# Mutating a nanobody against an Fe-S cluster protector protein

The target is the Fe-S cluster protector protein from a Chloroflexota bacterium.

Target sequence: MGGGVRSEGPAVSVCSPAASDMSSIVCVRCGRIAEPMSEPPTGGPLGRQVQASVCPDCWAEWREVSGRVIAHYGLNMGNPDHRHQLRELMKEFLNLASGHQDQAGQ

Starting nanobody, numbered sequentially along the chain: QVQLQESGGGLVQAGGSLRLSCAVSGSTLRNKNMDWYRQAPGKQRELVASLDTGGSTNYADSVKGRFTITRDNAKNTVYLQMNSLKPEDTAVYYCHAHITFRFLPGVEIDYWGQGTQVTVSS

The predicted pose of the binder on its target:
Amino acid sequence: MGGGVRSEGPAVSVCSPAASDMSSIVCVRCGRIAEPMSEPPTGGPLGRQVQASVCPDCWAEWREVSGRVIAHYGLNMGNPDHRHQLRELMKEFLNLASGHQDQAGQ
Amino acid sequence: QVQLQESGGGLVQAGGSLRLSCAVSGSTLRNKNMDWYRQAPGKQRELVASLDTGGSTNYADSVKGRFTITRDNAKNTVYLQMNSLKPEDTAVYYCHAHITFRFLPGVEIDYWGQGTQVTVSS
């Protein structure tokens, strides 16, 4: 029963949602226990990684922060180097993989 | 949206103590660099205390040894314990958070609280 914690819900044993015995995640960024996002928030393997390991609140914060970074830093999303930079900032912000050591000397 | 809400300010006699609190909502404080600033009337805002994500602290010389910044990740709250208060500590105190990136060190994103008044009477 995952985080069967203090706040859970005294109120709702009637709606004991065992059917919502949902997998919880421990967010790799904030350390809090949370329900994962229902869909990968971005494409590809990275989107699945984020869904599996990052809570919705930390993802929402990244969306806000990334908009500010793009505007303040003058990133051009048509520029593939800038897209790469933003992706690397995302990984650092979300505390995902160290990133650059996945391939062996390619 | 990240919000910072200060509390705990007020009137206190010189030599007394106060503890300021900054509750963070909309995200976790454990991954932010947290600071306290203050601004006395007619003066520039100055850094008082900082606590980075690694737990390292730094203090203005004028408060070193008297003020302590701490955090409580479970309550998502940062504190400023202010001891041995002096009239010159009278100011509006602001909670500040900022995010830096090692990949692009020139990029900073910051958030400010509304401030809480501290008045130290002699």

All structures and effects described here come from computational prediction, and none has been confirmed by experiment.

## The middle of CDR3

What happens when the nanobody changes phenylalanine 101 to tryptophan, leucine 104 to isoleucine and valine 107 to isoleucine? Predicted binding is weaker, so the starting sequence remains the working design. There, Phe101 rests against the target's Leu89, Glu92 and Phe93, Leu104 against its Leu89, and Val107 against its Val69 and Tyr73. The mutant cannot be placed reliably. All the replacements are hydrophobic, which suggests that shape matters too, but no single mutation can be blamed.

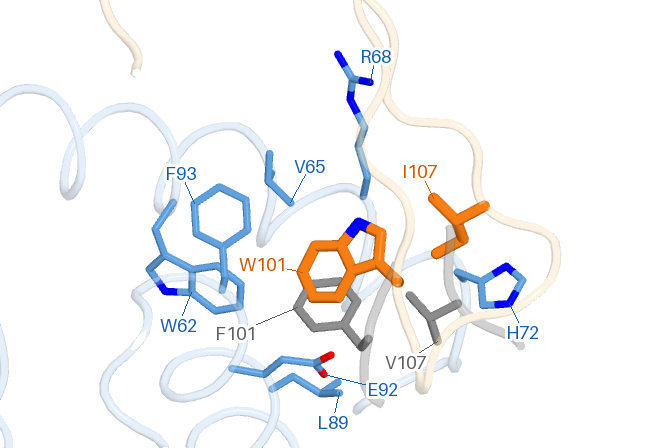
Phenylalanine 101 to tryptophan and valine 107 to isoleucine are shown with old side chains in gray, new ones in orange, and target residues including Trp62, Val65, Leu89 and Phe93 in blue. The close-ups each come from a single predicted structure, whose polar contacts are dashed; the discussion ignores those that don't recur across predictions.

How does changing phenylalanine 103 to asparagine fare? Predicted binding is about the same, and the mutation is not kept. The ring lies across the target's Gln85, Glu88 and Leu89, while its backbone hydrogen-bonds to target Glu92. Asparagine loses the packing but keeps that bond and adds a side-chain bond to Glu92, against which the nanobody's Arg102 now also settles. The gains may offset the loss.

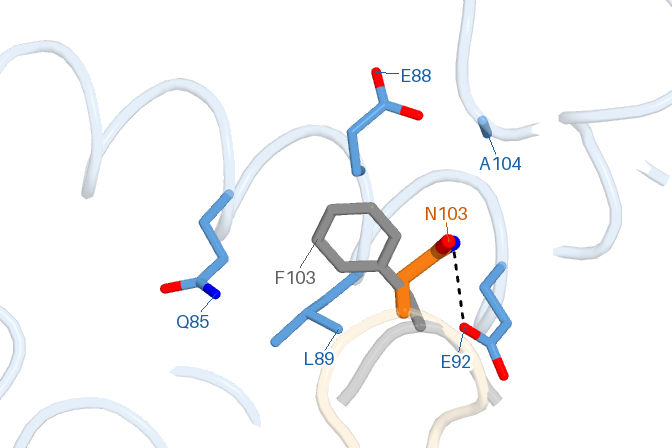
Phenylalanine 103 to asparagine is shown beside target Gln85, Glu88, Leu89 and Glu92.

What about phenylalanine 103 to methionine? This mutant comes out level in the prediction, and the working design stands. Methionine keeps the contact with target Glu88 and the backbone bond to Glu92, while the nanobody's Thr28 gains contact with target Arg29. The ring appears dispensable, perhaps because the backbone bond survives with each of these side chains.

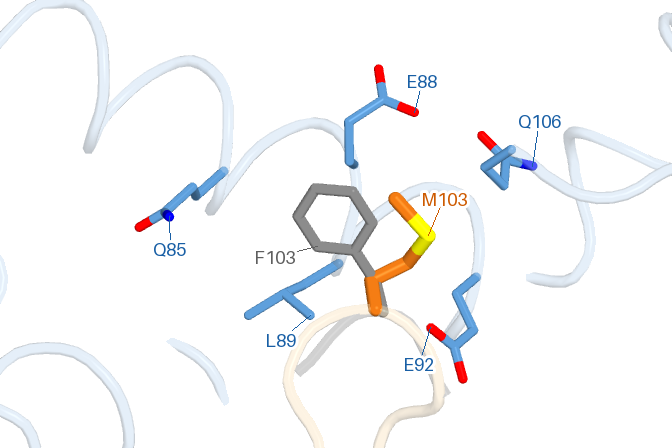
Phenylalanine 103 to methionine appears with target Gln85, Glu88, Leu89 and Glu92.

## CDR1 and CDR3 along the target's helices

What does serine 27 to tyrosine do in CDR1? It is predicted to diminish binding sharply and is dropped. Ser27 hydrogen-bonds to the target's Glu61, whereas the mutant has no dependable modelled position on the target. Tyrosine also carries a hydroxyl, but at the end of a large ring, so it probably cannot make the same bond in the space available.

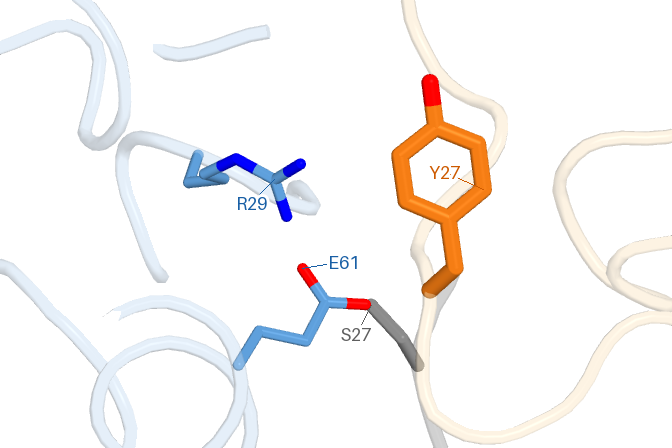
Serine 27 to tyrosine is drawn with target Arg29 and Glu61.

What follows from changing tyrosine 111 to histidine, at the end of CDR3? Predicted binding is much weaker, so tyrosine stays. Tyr111 only grazes the target's Glu61, Val65 and Arg68, and the mutant's placement is too uncertain to interpret. Such light contacts do not explain so large a loss.

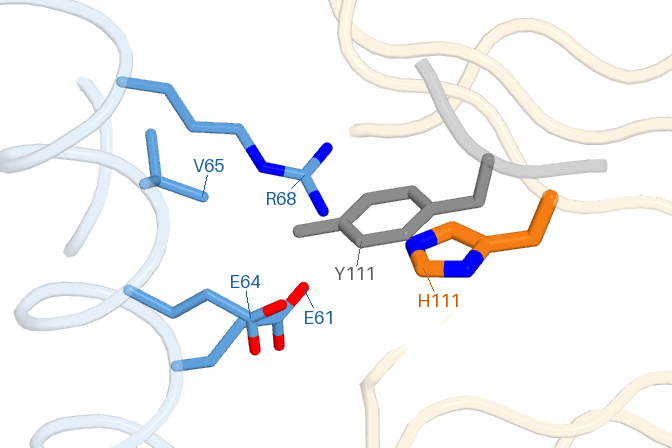
Tyrosine 111 to histidine is shown near target Glu61, Glu64, Val65 and Arg68.

What is the effect of phenylalanine 101 to tyrosine? The mutant comes out far behind in the prediction and is set aside. Phe101 nestles against the target's Leu89, Glu92 and Phe93, and with tyrosine no trustworthy complex emerges. The only difference is a hydroxyl, which may crowd this largely hydrophobic patch or be buried without a hydrogen-bond partner.

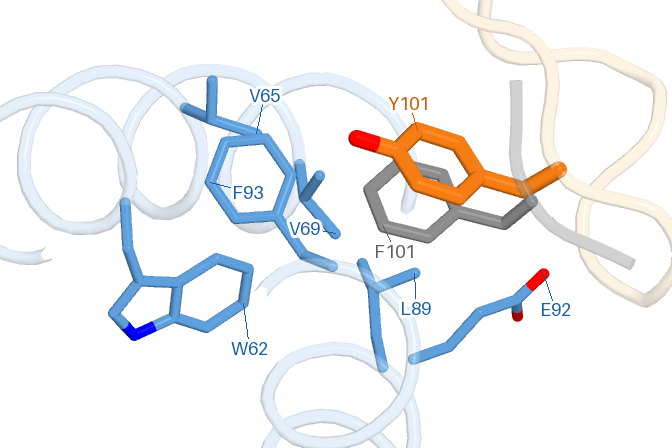
Phenylalanine 101 to tyrosine appears among target Trp62, Val65, Val69, Leu89, Glu92 and Phe93.

How does tyrosine 111 to lysine compare with the working design? It is predicted to diminish binding greatly and is not kept. Lysine might seem suited to the target's nearby Glu61, but target Arg68 is close too, and the mutant finds no reliable arrangement. Taken with the histidine result, this suggests that tyrosine's size or hydroxyl matters more than its faint contacts imply.

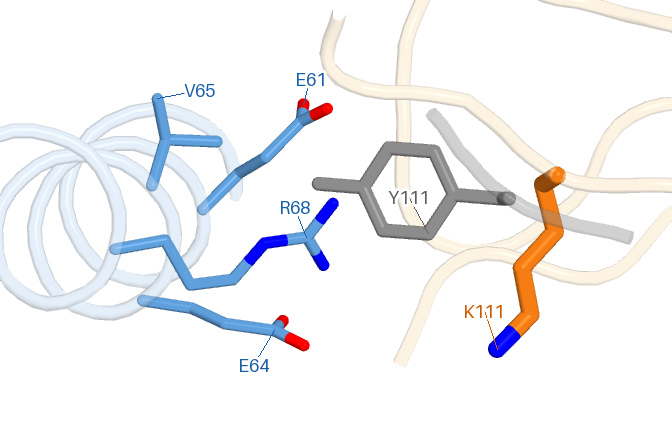
Tyrosine 111 to lysine is drawn beside target Glu61, Glu64, Val65 and Arg68.

What comes of changing leucine 104 to glycine? Predicted binding is weaker, and leucine is retained. Leu104 leans on the target's Leu89, while the mutant's contacts cannot be read with confidence. Glycine removes the hydrophobic side chain and makes the backbone more flexible, and either could account for the loss.

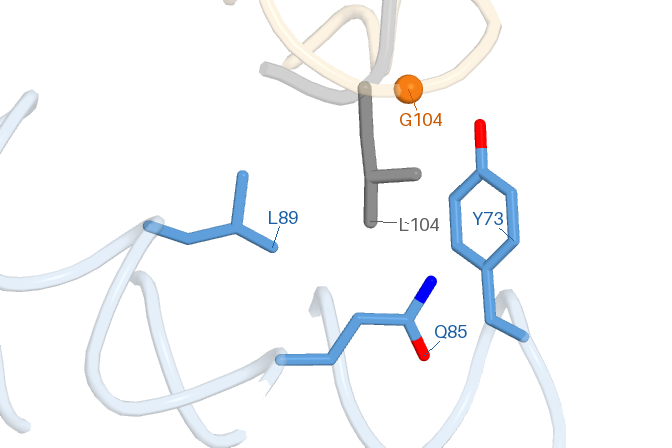
Leucine 104 to glycine is shown with target Tyr73, Gln85 and Leu89.

What if asparagine 31 to tyrosine, isoleucine 99 to methionine and phenylalanine 101 to asparagine are combined? The mutant comes out behind in the prediction, and none of these is carried forward. The nanobody shifts on the target. Tyr31 still lies against target Arg29 but bonds to its backbone, where Asn31 bonds to its side chain. Met99 loses isoleucine's packing against target Phe93, and Asn101 only skims target Val65 and Phe93.

Elsewhere, the nanobody's Thr28 and Asn76 reach target Cys58 and Arg32 respectively, its Val2 leaves target Glu61, and its Arg102 trades a backbone bond to target Glu92 for a salt bridge. Lost hydrophobic packing is a plausible cause, though the mutations cannot be separated.

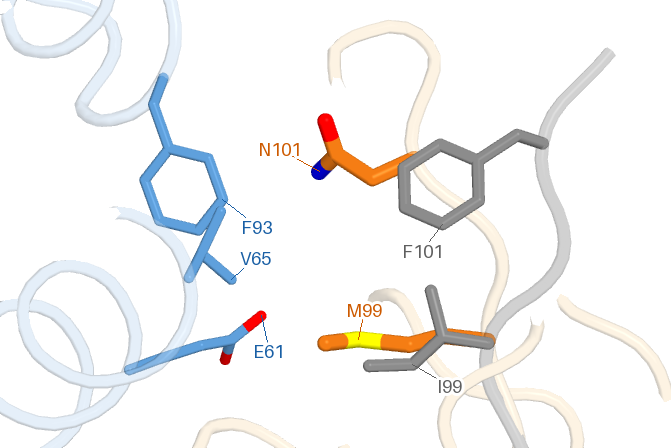
Phenylalanine 101 to asparagine and isoleucine 99 to methionine appear with target Glu61, Val65 and Phe93, with the old nanobody laid onto the new pose.

## The loops in and around the contact surface

What does glutamate 108 to lysine do in CDR3? It is predicted to boost binding, and this mutant becomes the working design. Neither residue holds a steady contact with the target, so contacts do not explain the gain. Reversing the charge might act at a distance, since the target's helices carry several acidic residues, or it might alter the loop's preferred shape.

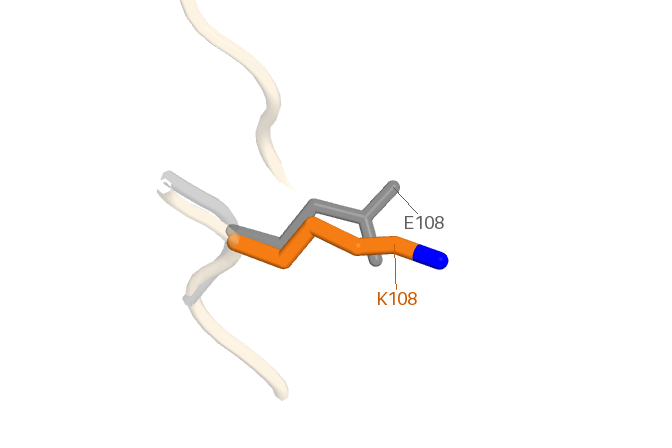
Glutamate 108 to lysine is shown with no target residue close enough to draw.

With Lys108 in place, how does tyrosine 111 to histidine fare? Predicted binding is again much weaker, and the mutation is discarded. In this working design Tyr111 hydrogen-bonds to the target's Glu61, while His111 bonds to target Arg68 instead. The shorter side chain may be unable to reach the glutamate, and the new bond apparently does not make up for losing tyrosine.

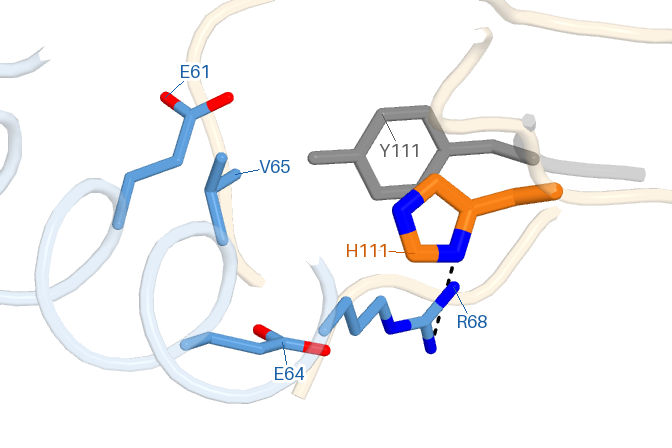
Tyrosine 111 to histidine is drawn with target Glu61, Glu64, Val65 and Arg68.

What happens with glycine 26 to phenylalanine, arginine 102 to lysine and phenylalanine 103 to tyrosine together? The mutant comes out ahead in the prediction, and all three mutations join the working design. Phe26, like the glycine, only brushes the target's Asp57 and Glu61. Lys102 and Tyr103 preserve the backbone bonds to target Glu92, and the tyrosine ring still covers target Gln85, Glu88 and Leu89. These nearly unchanged contacts leave the gain unexplained, and no one mutation can take the credit.

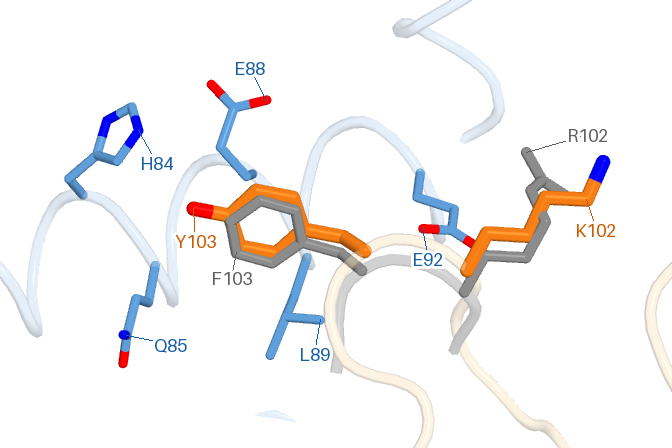
Phenylalanine 103 to tyrosine and arginine 102 to lysine appear beside target His84, Gln85, Glu88, Leu89 and Glu92.

What is the result of histidine 98 to tyrosine, near the start of CDR3? Predicted binding hardly moves, and histidine stays. Neither side chain touches the target consistently, so the larger ring seems to have nothing to engage.

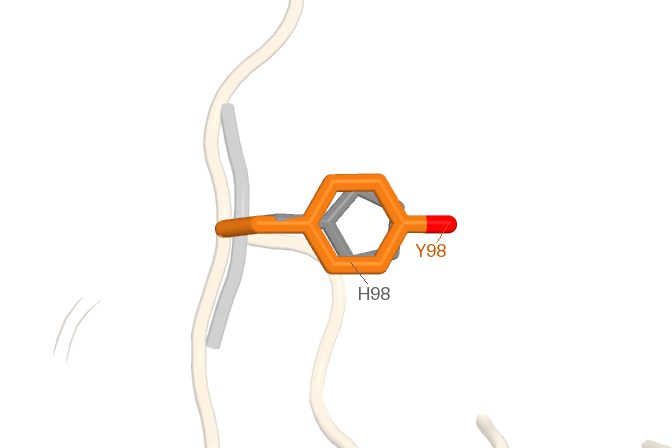
Histidine 98 to tyrosine is shown without target residues, as none is near enough.

How about aspartate 52 to threonine, in CDR2? The prediction is essentially a tie, and the mutation is not adopted. Position 52 has no lasting contact with the target before or after. A backbone bond from the nanobody's Ser27 to target Arg32 disappears at no evident cost. Unlike the mutation at 108, this removal of a negative charge brings no gain.

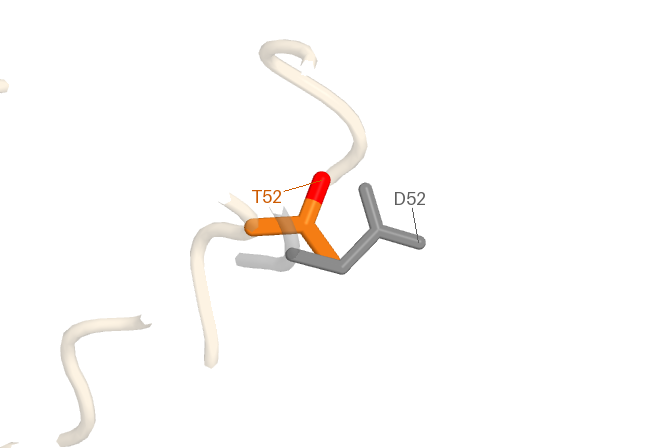
Aspartate 52 to threonine appears with no target residue in drawing range.

What comes of combining lysine 32 to tryptophan, phenylalanine 101 to arginine and isoleucine 109 to tryptophan? Predicted binding is far weaker, and the working design stands. Its Lys32 forms a salt bridge with target Glu61, its Phe101 sits against target Leu89, Glu92 and Phe93, and its Ile109 meets target Val65 and Arg68. The mutant yields no credible complex. A charge in the hydrophobic patch or crowding by either tryptophan could be responsible.

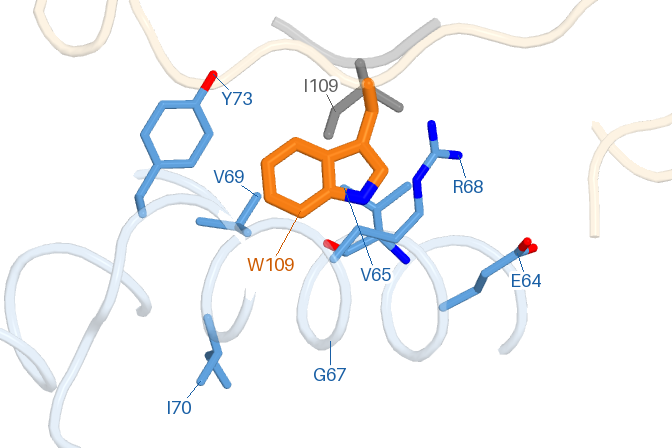
Isoleucine 109 to tryptophan is shown near target Val65, Arg68, Val69 and Tyr73, with the mutant laid onto the earlier design's pose.

What does glycine 106 to serine do in CDR3? It leaves predicted binding about where it is, so glycine remains. Both residues hydrogen-bond to the target's Tyr73 through their backbone, which suggests that the loop can accept a small side chain here. The bond from the nanobody's Ser27 to target Arg32 is again lost.

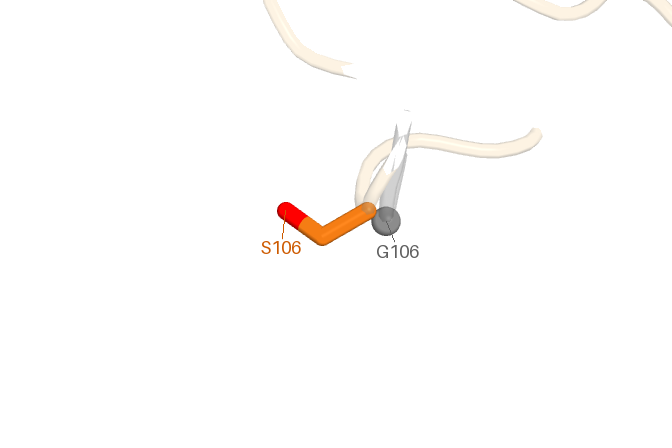
Glycine 106 to serine is shown with no target residue near enough to include.

## CDR1 beside the target's Arg29

How does lysine 32 to histidine fare? It comes out level in the prediction and is not kept. Lys32 pairs with target Glu61 but lies near the like charge of target Arg29. Histidine avoids that repulsion and replaces the salt bridge with a hydrogen bond. The nanobody's Asn31 now rests on Arg29 and bonds to its backbone instead, while Ser27 and Tyr111 lose bonds to target Arg32 and Glu61 respectively. Relief and losses may cancel.

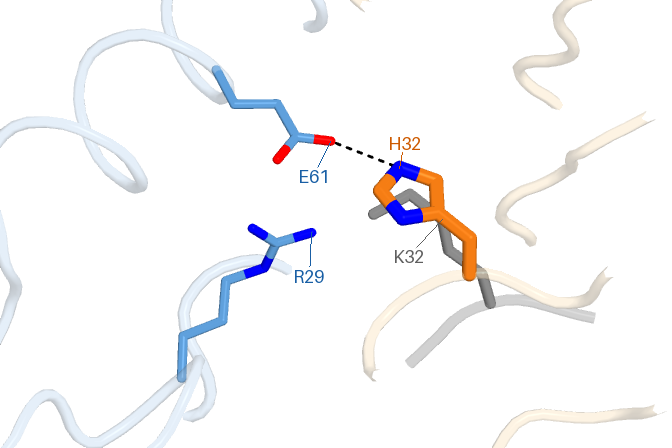
Lysine 32 to histidine appears with target Arg29 and Glu61.

What about lysine 32 to isoleucine? Predicted binding is stronger, and the mutant becomes the working design. Isoleucine only grazes target Arg29, shedding both the repulsion and the salt bridge. The nanobody's Phe26 now presses on target Glu61, and its Ser27 gains contact with target Cys30 and a backbone bond to Glu61. Its Val2, Phe101 and Ile109 lose contact with target Glu61, Phe93 and Val65 respectively. Since histidine brings no gain, the closer fit of CDR1 probably matters beyond removing the charge.

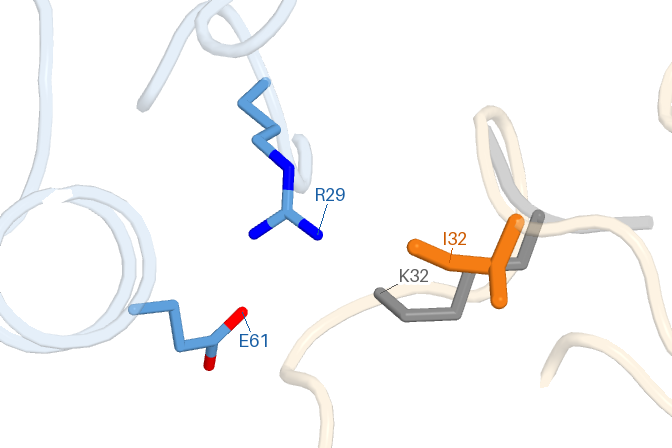
Lysine 32 to isoleucine is drawn beside target Arg29 and Glu61.

What follows from arginine 30 to asparagine? Predicted binding is little changed, and arginine stays. Arg30 lies against the target's Arg29 and Asn95, whereas the shorter asparagine only skims Arg29. That packing seems to add little overall.

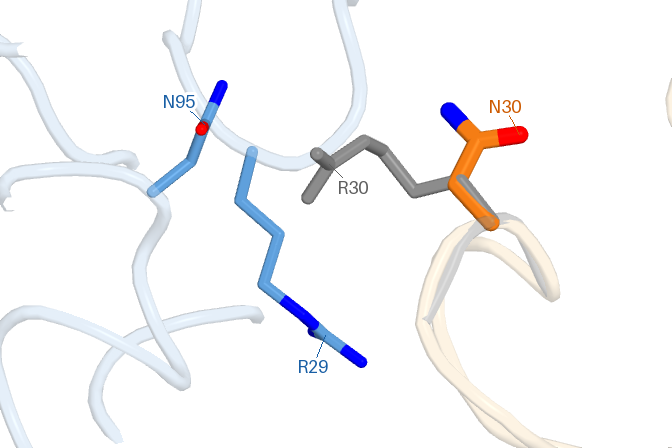
Arginine 30 to asparagine is shown with target Arg29 and Asn95.

## The whole interface

The best design carries Phe26, Ile32, Lys102, Tyr103 and Lys108. It comes out far ahead of the starting nanobody in the prediction, with a confidently modelled interface.

Final sequence: QVQLQESGGGLVQAGGSLRLSCAVSFSTLRNINMDWYRQAPGKQRELVASLDTGGSTNYADSVKGRFTITRDNAKNTVYLQMNSLKPEDTAVYYCHAHITFKYLPGVKIDYWGQGTQVTVSS

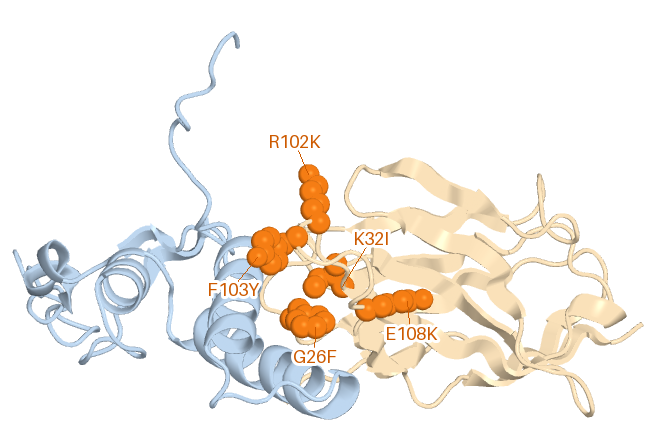
The final complex shows the target in pale blue and the nanobody in pale orange, with side chains that differ from the start as orange spheres.

The predictions favor a CDR3 that lays hydrophobic side chains along the target's helices: phenylalanine at 101 against target Trp62 and Leu89, and leucine at 104 against Leu89. The nanobody's Ile99, Val107 and Ile109 extend this surface, though none is tested alone. Backbone bonds run from 102 and 103 to target Glu92, and position 103 accepts varied side chains, with the final tyrosine also bonding to target His84. Around target Glu61, the predictions favor a small serine at 27, tyrosine at 111 and uncharged isoleucine at 32. They also prefer lysine to glutamate at 108, and support Phe26, Lys102 and Tyr103 as a set. They argue against a bulky ring at 27, polar groups at 101, glycine at 104, and histidine or lysine at 111.